# Design review: a nanobody against a Nocardia DUF397 domain-containing protein

Target, the DUF397 protein or possibly one domain of it: MMFTGPRRAGRRTSTYSDHGNGCVAVDFLSDSTGSHTALIEVTDTKLTDSPAILFTPAQWSAWQDEVASNELTNTNGCVNVTAAEGTWRVDAVDGTATFLFNETEWRAFRKGVLDNEFAANVAFATS

Starting nanobody (VHH): EVQLVESGGGLVQAGGSLRLSCVASGITDDTYILAWYRQPPGNERDWVATIALELTRYADSVKGRFTVSRDNAKNTLYLQMNSLEPEDTATYYCWDQVNQIWGQGTLVTVSS

The two are predicted to dock like this:
């Protein structure tokens, strides 16, 4: 069977987001079988044509642990987060994206992480 | 343990084409995020293209002219460069995001 591209589980934001601000947006992309998550895509809803940061499942799990612990060790392999003066700067290690989040946006994302809202074992539509 | 080796660079006249290869050895992970970067003389390394699964993305400066592809059976990443311009002159590097490993680079010189 020819692979025609990954399926998407659907873009979501934290249930703690008020949607009046920007949000960390997360989507899941399937592998070639259409059944398992192969990549996690992160964008910033306040950017019109947001660049996308792509994580492997291992990188995603590691970053969520860093976010949850609030210990920004930056050992996940995909992004570096710098927090200063109410701003969380997320830099993709490949240099293709920089996102800036305020405390409200970051707290909403972290609360979603703590509630396991972004676990990568999602179902993909079979269309 | 992971090594990336680029090849295919050289001198080409403007309007010409060139295909770069990047052979990846030692990769055991099933999921790859692989990219091409380039460093023009005296400048910083700039992103060119990324391939993850079958998703491809390109810097605006190369869209429509460059094509990235991957042969999983050979663990090889390709960059097909068409309609080359002198501004494409650079050392081209292959990058493995997962392992954060760079190749040694291959020089492309585009003469007018």
């Amino acid at each position: 069977m020819m692979f025609t591209g990954p399926r998407r589980a659907g873009r979501r934001t934290s249930t703690y987001s008020d949607h009046g601000n920007g949000c960390v947006a997360v989507d899941f992309l399937s592998d070639s079988t259409g059944s398992h998550t192969a990549l996690i895509e992160v964008t910033d809803t306040k950017l019109t044509d947001s660049p996308a940061i792509l994580f492997t499942p291992a990188q995603w799990s590691a970053w969520q642990d860093e976010v949850a612990s609030n210990e920004l060790t930056n050992t996940n392999g995909c992004v570096n987060v710098t927090a200063a003066e109410g701003t969380w700067r997320v830099d993709a290690v490949d240099g293709t994206a920089t996102f800036l989040f305020n405390e409200t946006e970051w707290r909403a994302f972290r609360k979603g992480v703590l509630d396991n809202e972004f676990a990568a074992n999602v179902a993909f539509a079979t269309s | 343990e992971v090594q990336l080796v680029e090849s295919g660079g050289g001198l080409v006249q403007a309007g010409g084409s060139l295909r770069l290869s990047c052979v990846a050895s030692g990769i055991t992970d099933d999921t790859y995020i692989l990219a091409w970067y380039r460093q023009p003389p005296g400048n910083e390394r700039d992103w060119v293209a990324t391939i993850a699964l079958e998703l491809t993305r390109y810097a605006d400066s190369v869209k429509g002219r460059f094509t990235v592809s991957r042969d999983n059976a050979k663990n090889t990443l390709y960059l097909q460069m068409n309609s080359l311009e002198p501004e494409d002159t650079a050392t081209y590097y292959c990058w493995d995001q997962v392992n954060q490993i760079w190749g040694q680079g291959t020089l492309v010189t585009v003469s007018s």

Residues are numbered sequentially along each chain, not by an antibody scheme. Every structure and every gain or loss in binding was a computed prediction, unchecked by experiment.

The site combined strand residues of the target, including Ala38, Leu39, Glu41 and Leu54, with loops around Pro6 and Asp94 and the helical Gln59. In the starting model, Ile33 of CDR1 and Leu53 of CDR2 covered the hydrophobic strand residues. Further along CDR2, Glu54 and Leu55 met target Phe3 and Pro6, and Arg57 formed a salt bridge with target Glu41.

Framework Tyr37 and Trp47 and CDR3 Trp95 lay against the target's Asp94 loop. Also in CDR3, Gln97 hydrogen-bonded to target Gln59 and the backbone of target Leu54, and Gln100 to the backbone of target Gly77.

## 1. E54L

With E54L in CDR2, the modelled interface improved, and this became the running best. The glutamate had rested on target Phe3, whereas the leucine only grazed Thr4. Elsewhere, binder Thr31 gained contact with target Thr56, and binder Leu55 with target Leu54. The benefit may have come from removing a charge beside a nonpolar surface and letting the binder settle.

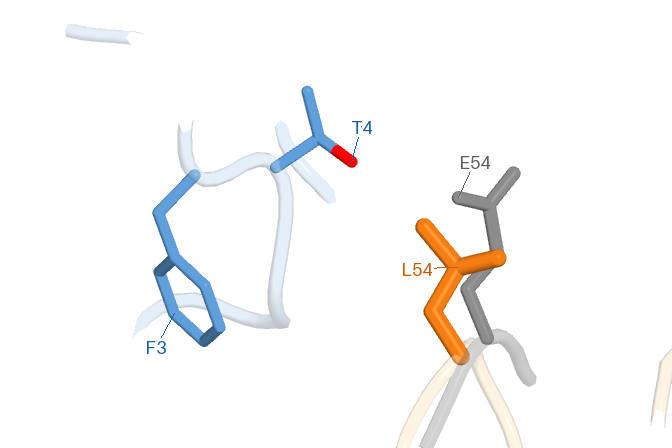
E54L near target Phe3 and Thr4, with the old side chain gray, the new one orange and target residues blue. Throughout, dashed lines are the polar contacts of just the one model drawn; a bond that most other predictions lack is treated as absent in the text.

## 2. I33F/L53F/V98I

I33F/L53F/V98I, one mutation in each CDR, made the modelled interface deteriorate sharply and was dropped. Binder Ile33 had touched target Leu39 and Leu54, while binder Leu53 sat against Ser30, Asp31, Ala38 and Leu39. Binder Val98 was peripheral. The variant had no reliable binding pose. Two aromatic rings may have crowded the strand surface, but no mutation was isolated.

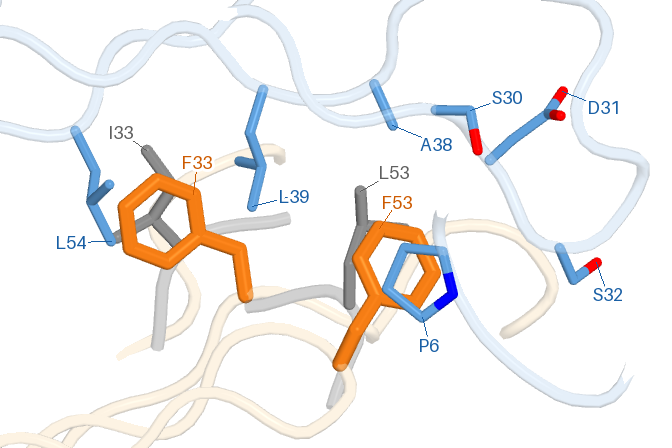
L53F and I33F with target Ser30, Asp31, Ala38, Leu39 and Leu54.

## 3. W95M/V98L

The CDR3 pair W95M/V98L brought a large deterioration in the model and was not kept. Binder Trp95 had leaned on target Asp94, and Val98 had brushed target Thr56 and Gln59. The variant could not be placed with confidence. Losing the ring at position 95 may have removed support for CDR3, although the leucine could also have contributed.

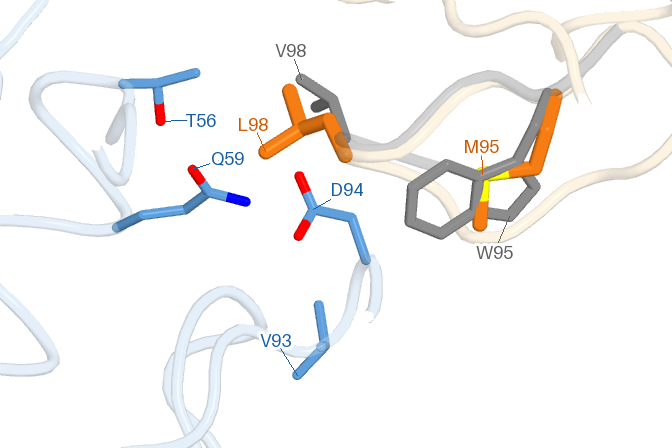
V98L and W95M, overlaid on the earlier design's pose, near target Thr56, Gln59, Val93 and Asp94.

## 4. I33Y/L53R

After I33Y/L53R, the modelled interface deteriorated severely, leaving the running best unchanged. Both original side chains had covered target Leu39, and no dependable pose emerged for their replacements. A bulky phenol and a charged arginine plausibly suited this hydrophobic patch less well than compact aliphatic groups.

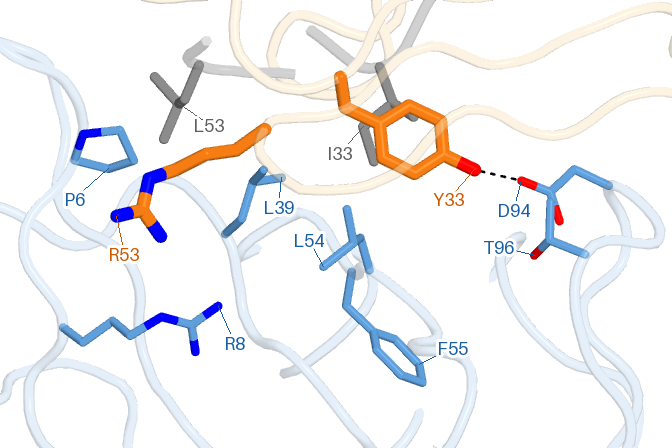
I33Y/L53R with target Pro6, Arg8, Leu39, Leu54 and Asp94.

## 5. Q97R

Q97R alone, in CDR3, caused a steep deterioration of the modelled interface, and the variant was set aside. The glutamine had hydrogen-bonded to target Gln59. Arginine is longer and positively charged, but with no trustworthy pose, the contacts could not explain why it fared badly in this background.

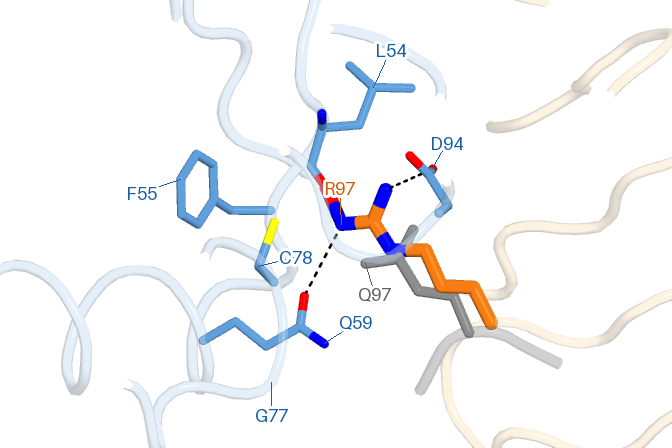
Q97R among target Leu54, Gln59, Gly77 and Asp94.

## 6. T31H/V98Y

T31H/V98Y was discarded after the modelled interface deteriorated greatly. Thr31 in CDR1 had rested against target Thr56, which Val98 in CDR3 also skimmed. Larger rings at both positions might have crowded that edge of the site, though the placement was too uncertain to show this.

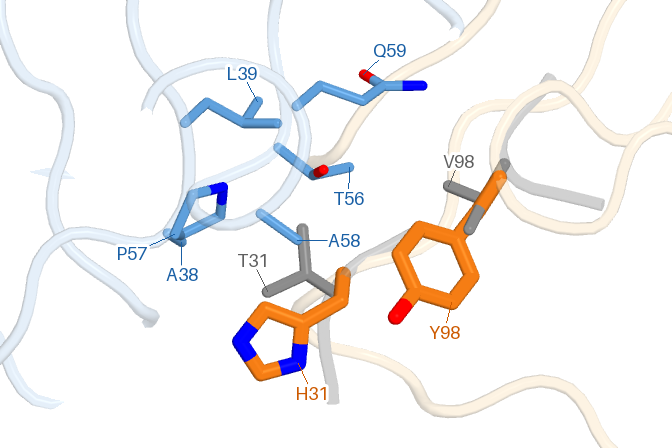
T31H/V98Y near target Ala38, Leu39, Thr56 and Gln59.

## 7. R57Y

With R57Y in CDR2, the modelled interface deteriorated, so the step 1 design stayed. The arginine had paired with target Glu41 while sitting near the like charge of target Arg8. Tyrosine hydrogen-bonded to Glu41 and lay against target Ala52 and Leu54.

Binder Leu53 traded target Ala38 for Phe3 and Pro6, and binder Gln97 regained its backbone hydrogen bond, but the contacts gained by binder Thr31 and Leu55 in step 1 disappeared. These losses, with that of the salt bridge, may have outweighed the gains.

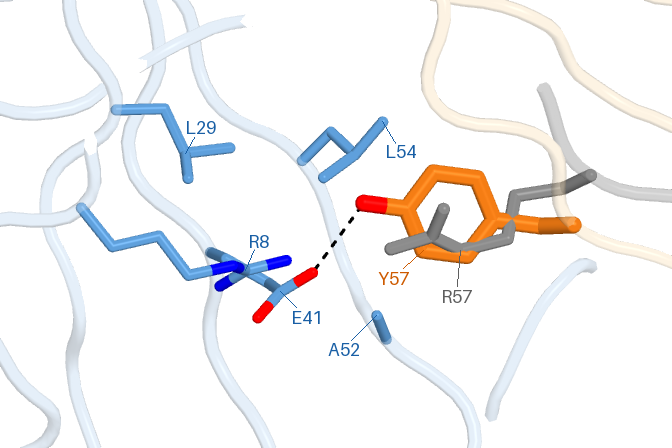
R57Y with target Arg8, Glu41, Ala52 and Leu54.

## 8. T56L/R57Y/Q97R

With T56L/R57Y/Q97R, the modelled interface improved greatly, and all three mutations were carried forward. Binder Arg97 kept the glutamine's hydrogen bond to target Gln59, added one to the backbone of target Leu54 and formed a salt bridge with Asp94. Binder Tyr57 again engaged target Glu41, Ala52 and Leu54, removing the positive charge near Arg8. Position 56 had no steady target contact before or after.

Binder Leu53 gained target Pro6, while binder Thr31 lost target Thr56, and Ile33 and Leu55 lost target Leu54. R57Y and Q97R had each been harmful alone, so the result depended on the combination. They may have favored a shared seating of the binder, or Leu56 may have adjusted CDR2. No variant separated these possibilities.

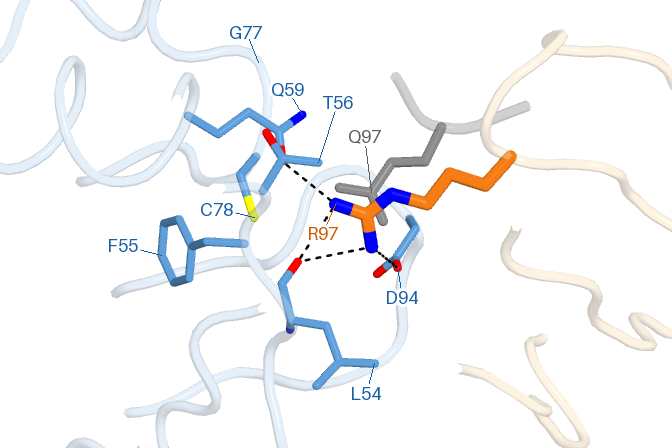
Q97R with target Leu54, Thr56, Gln59 and Asp94.

## 9. L55D/R97N

L55D/R97N led to a major deterioration in the model and was rejected. Binder Leu55 had covered target Pro6 and Leu29, an unpromising setting for a carboxylate. Asparagine, short and neutral, could not reproduce the salt bridge from binder Arg97 to target Asp94. Either might explain the result, as no reliable pose was found.

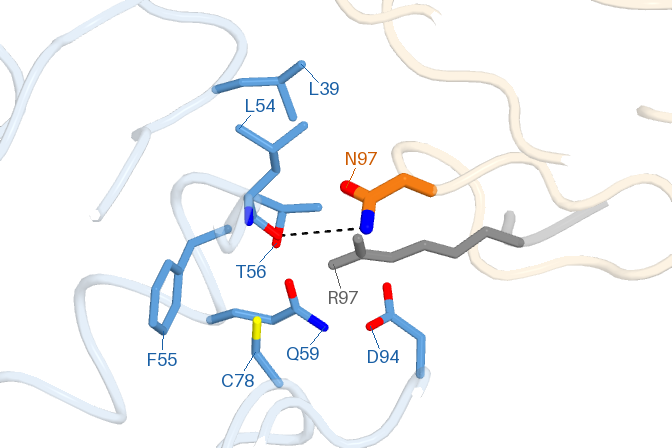
R97N near target Leu54, Gln59 and Asp94.

## 10. L55K/W95L

Under L55K/W95L, the modelled interface deteriorated heavily, and neither mutation was retained. Lysine introduced a charge where binder Leu55 had met target Pro6 and Leu29, while W95L removed the ring beside target Asp94. The binding geometry was unresolved, so both remained possible causes.

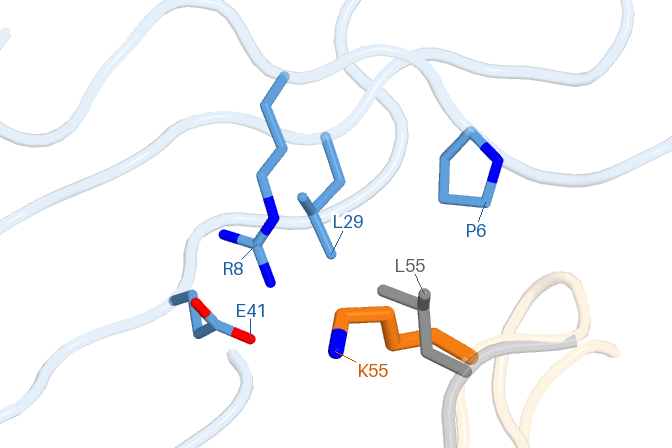
L55K with target Pro6, Arg8, Leu29 and Glu41.

## 11. L53F/L55I

The CDR2 pair L53F/L55I produced a large deterioration of the modelled interface and was dropped. Isoleucine preserved the contacts with target Pro6 and Leu29. Phenylalanine kept target Pro6 and Ala38 but lost Leu39. That loss suggested a poorer fit at position 53, although isoleucine's different branching could also have mattered. Hydrophobicity alone appeared insufficient.

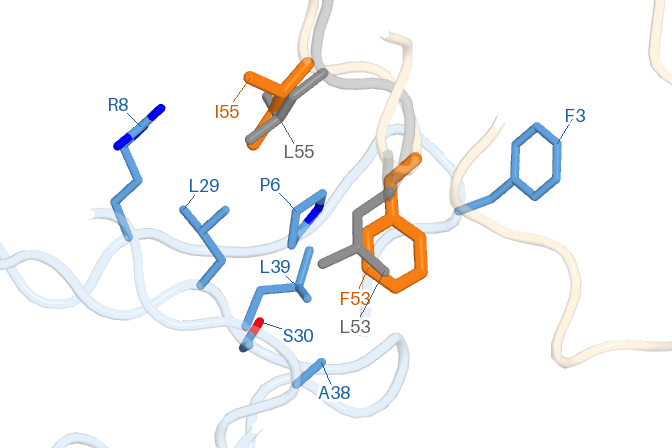
L53F/L55I with target Pro6, Leu29, Ala38 and Leu39.

## 12. L53Y/W95N/R97N

L53Y/W95N/R97N made the modelled interface deteriorate drastically, and the step 8 design stood. The mutations replaced the leucine on target Pro6, Ala38 and Leu39, along with the tryptophan and arginine that met target Asp94. With both regions altered and no credible pose, the effects could not be separated.

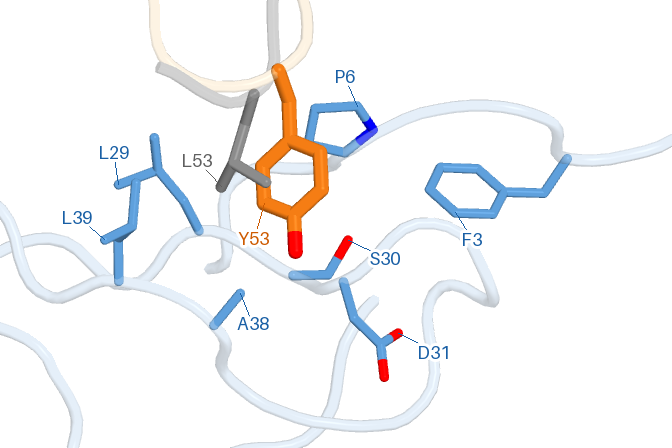
L53Y near target Pro6, Leu29, Ala38 and Leu39.

## 13. L54K/Y57D/R97Y

Following L54K/Y57D/R97Y, the modelled interface deteriorated sharply, and the variant was abandoned. Binder Leu54 had lain along target Phe3, Thr4 and Gly5, while Tyr57 and Arg97 supplied polar links. The new contacts were uncertain. Aspartate might have been repelled by target Glu41, and tyrosine at 97 offered no charge for target Asp94.

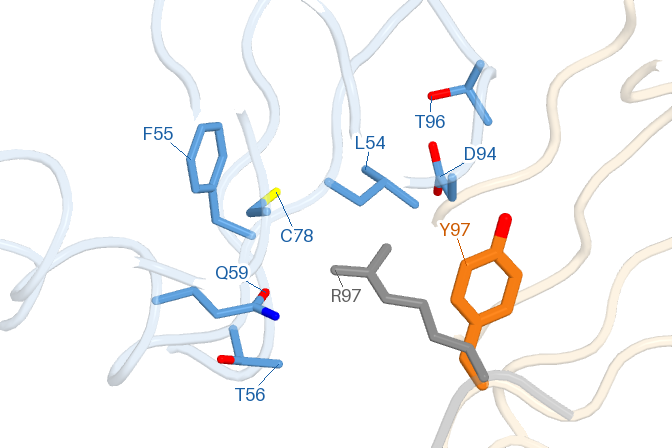
R97Y, overlaid on the earlier design's pose, near target Leu54, Gln59 and Asp94.

## 14. Y32P/W95Y

Y32P/W95Y improved the modelled interface and became the running best. Position 32 in CDR1 had no steady target contact in either form, and Tyr95 gave up the tryptophan's contact with target Asp94. The gains lay elsewhere: binder Thr31 reached target Leu39, and binder Leu53 exchanged target Pro6 for Leu29 and Ser30. Binder Leu54 left target Phe3 and Thr4.

The effect therefore seemed indirect. Proline may have reshaped CDR1, or the smaller ring at 95 may have let the binder shift, but neither could be credited alone.

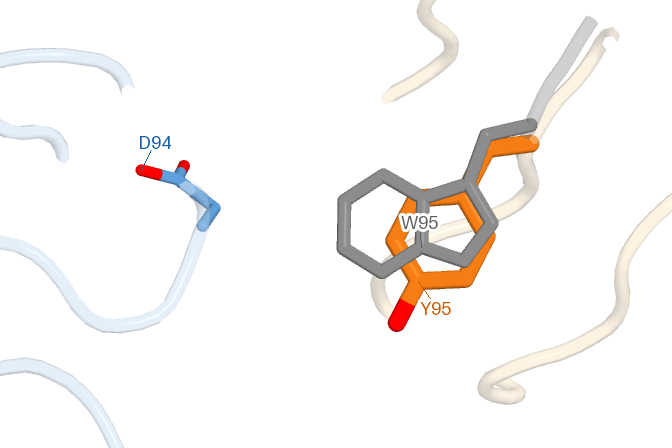
W95Y beside target Asp94.

## 15. I33F/L55G/Y57P

I33F/L55G/Y57P gave a severe deterioration in the model and went no further. Binder Ile33 had touched target Leu39, Leu55 had covered target Pro6 and Leu29, and Tyr57 had bonded to target Glu41. No convincing pose remained. Besides removing those CDR2 side chains, glycine and proline could have distorted the backbone, while phenylalanine added bulk in CDR1.

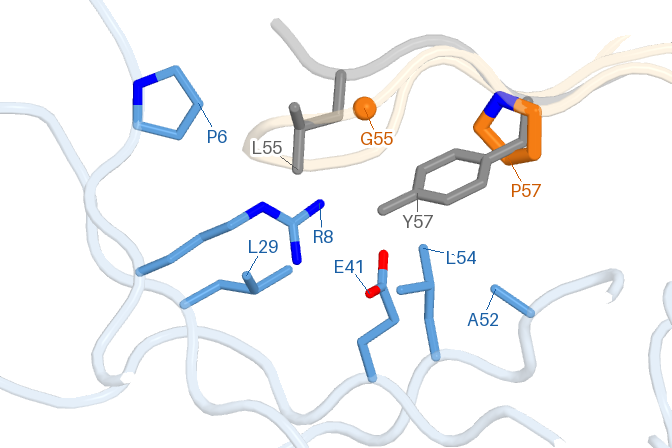
Y57P and L55G, overlaid on the earlier design's pose, near target Pro6, Leu29, Glu41 and Ala52.

## 16. T31D/L55F

With T31D/L55F, the modelled interface deteriorated, and the running best held. Binder Thr31 had rested on target Ala38 and Leu39, whereas the aspartate only skimmed target Asp31, Ser32 and Ala38. Phenylalanine kept target Pro6 and Leu29 and added Arg8, but binder Leu53 lost target Leu29, Ser30 and Ala38. Repulsion between the aspartates, or displacement by the larger ring, may have loosened this patch.

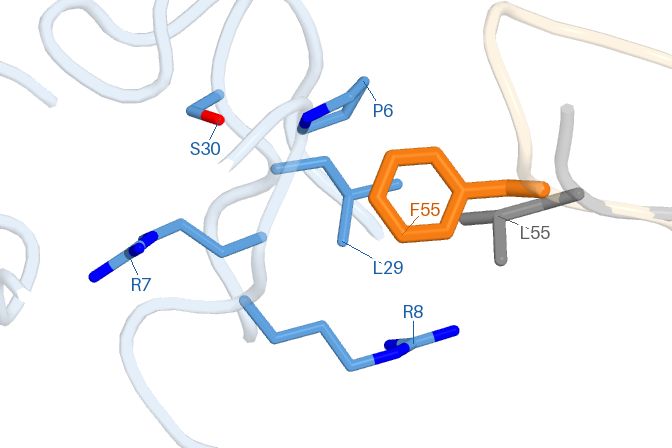
L55F with target Pro6, Arg8 and Leu29.

## 17. L54E/Y57R/R97Q

L54E/Y57R/R97Q restored three starting residues; the modelled interface deteriorated greatly, and the variant was not kept. Binder position 54 went from resting on target Pro6 to brushing Phe3, Thr4 and Gly5. Binder Arg57 touched target Ala52 and bonded to its backbone, without recovering the Glu41 salt bridge. Binder Gln97 still met target Gln59 and Asp94 but lacked the arginine's salt bridge and backbone hydrogen bond.

New hydrophobic contacts from binder Ile33, Leu53 and Leu55 did not compensate, suggesting that the lost polar links mattered.

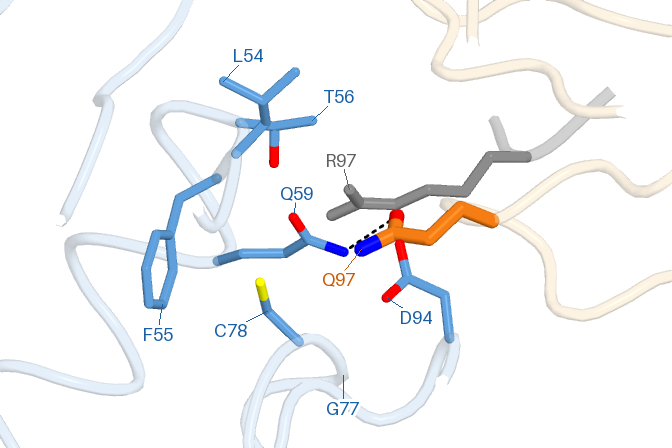
R97Q with target Leu54, Gln59 and Asp94.

## The overall best and what the target favored

The step 14 design, carrying Y32P/E54L/T56L/R57Y/W95Y/Q97R, was best overall. Its interface was modelled with confidence and was greatly improved over the start.

Final sequence: EVQLVESGGGLVQAGGSLRLSCVASGITDDTPILAWYRQPPGNERDWVATIALLLLYYADSVKGRFTVSRDNAKNTLYLQMNSLEPEDTATYYCYDRVNQIWGQGTLVTVSS

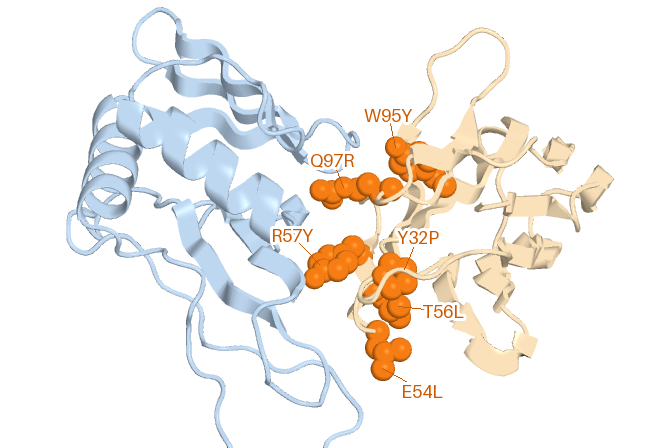
The whole final complex, with the target pale blue, the binder pale orange and side chains that differ from the start as orange spheres.

The predictions favored aliphatic side chains over the target's hydrophobic patch: binder Ile33 on target Leu39, Leu53 across target Leu29, Ala38 and Leu39, and binder Leu54 and Leu55 around target Pro6. Binder Thr31 edged this patch, while framework Tyr37 and Trp47, never varied, held the target's Asp94 loop.

For polar contacts, they favored binder Tyr57 against target Glu41, and binder Arg97 linking target Gln59, Asp94 and the Leu54 backbone. These helped when introduced together with Leu56, although each was harmful alone. Binder Pro32 and Tyr95 were also favored as a pair, without steady contacts of their own.

The models disfavored variants with aromatic rings at binder positions 33 or 53, charges at 31, 53 or 55, nonaromatic residues at 95, or glycine at 55 with proline at 57. All of these came with other mutations, so the caution applies most firmly to the combinations tested.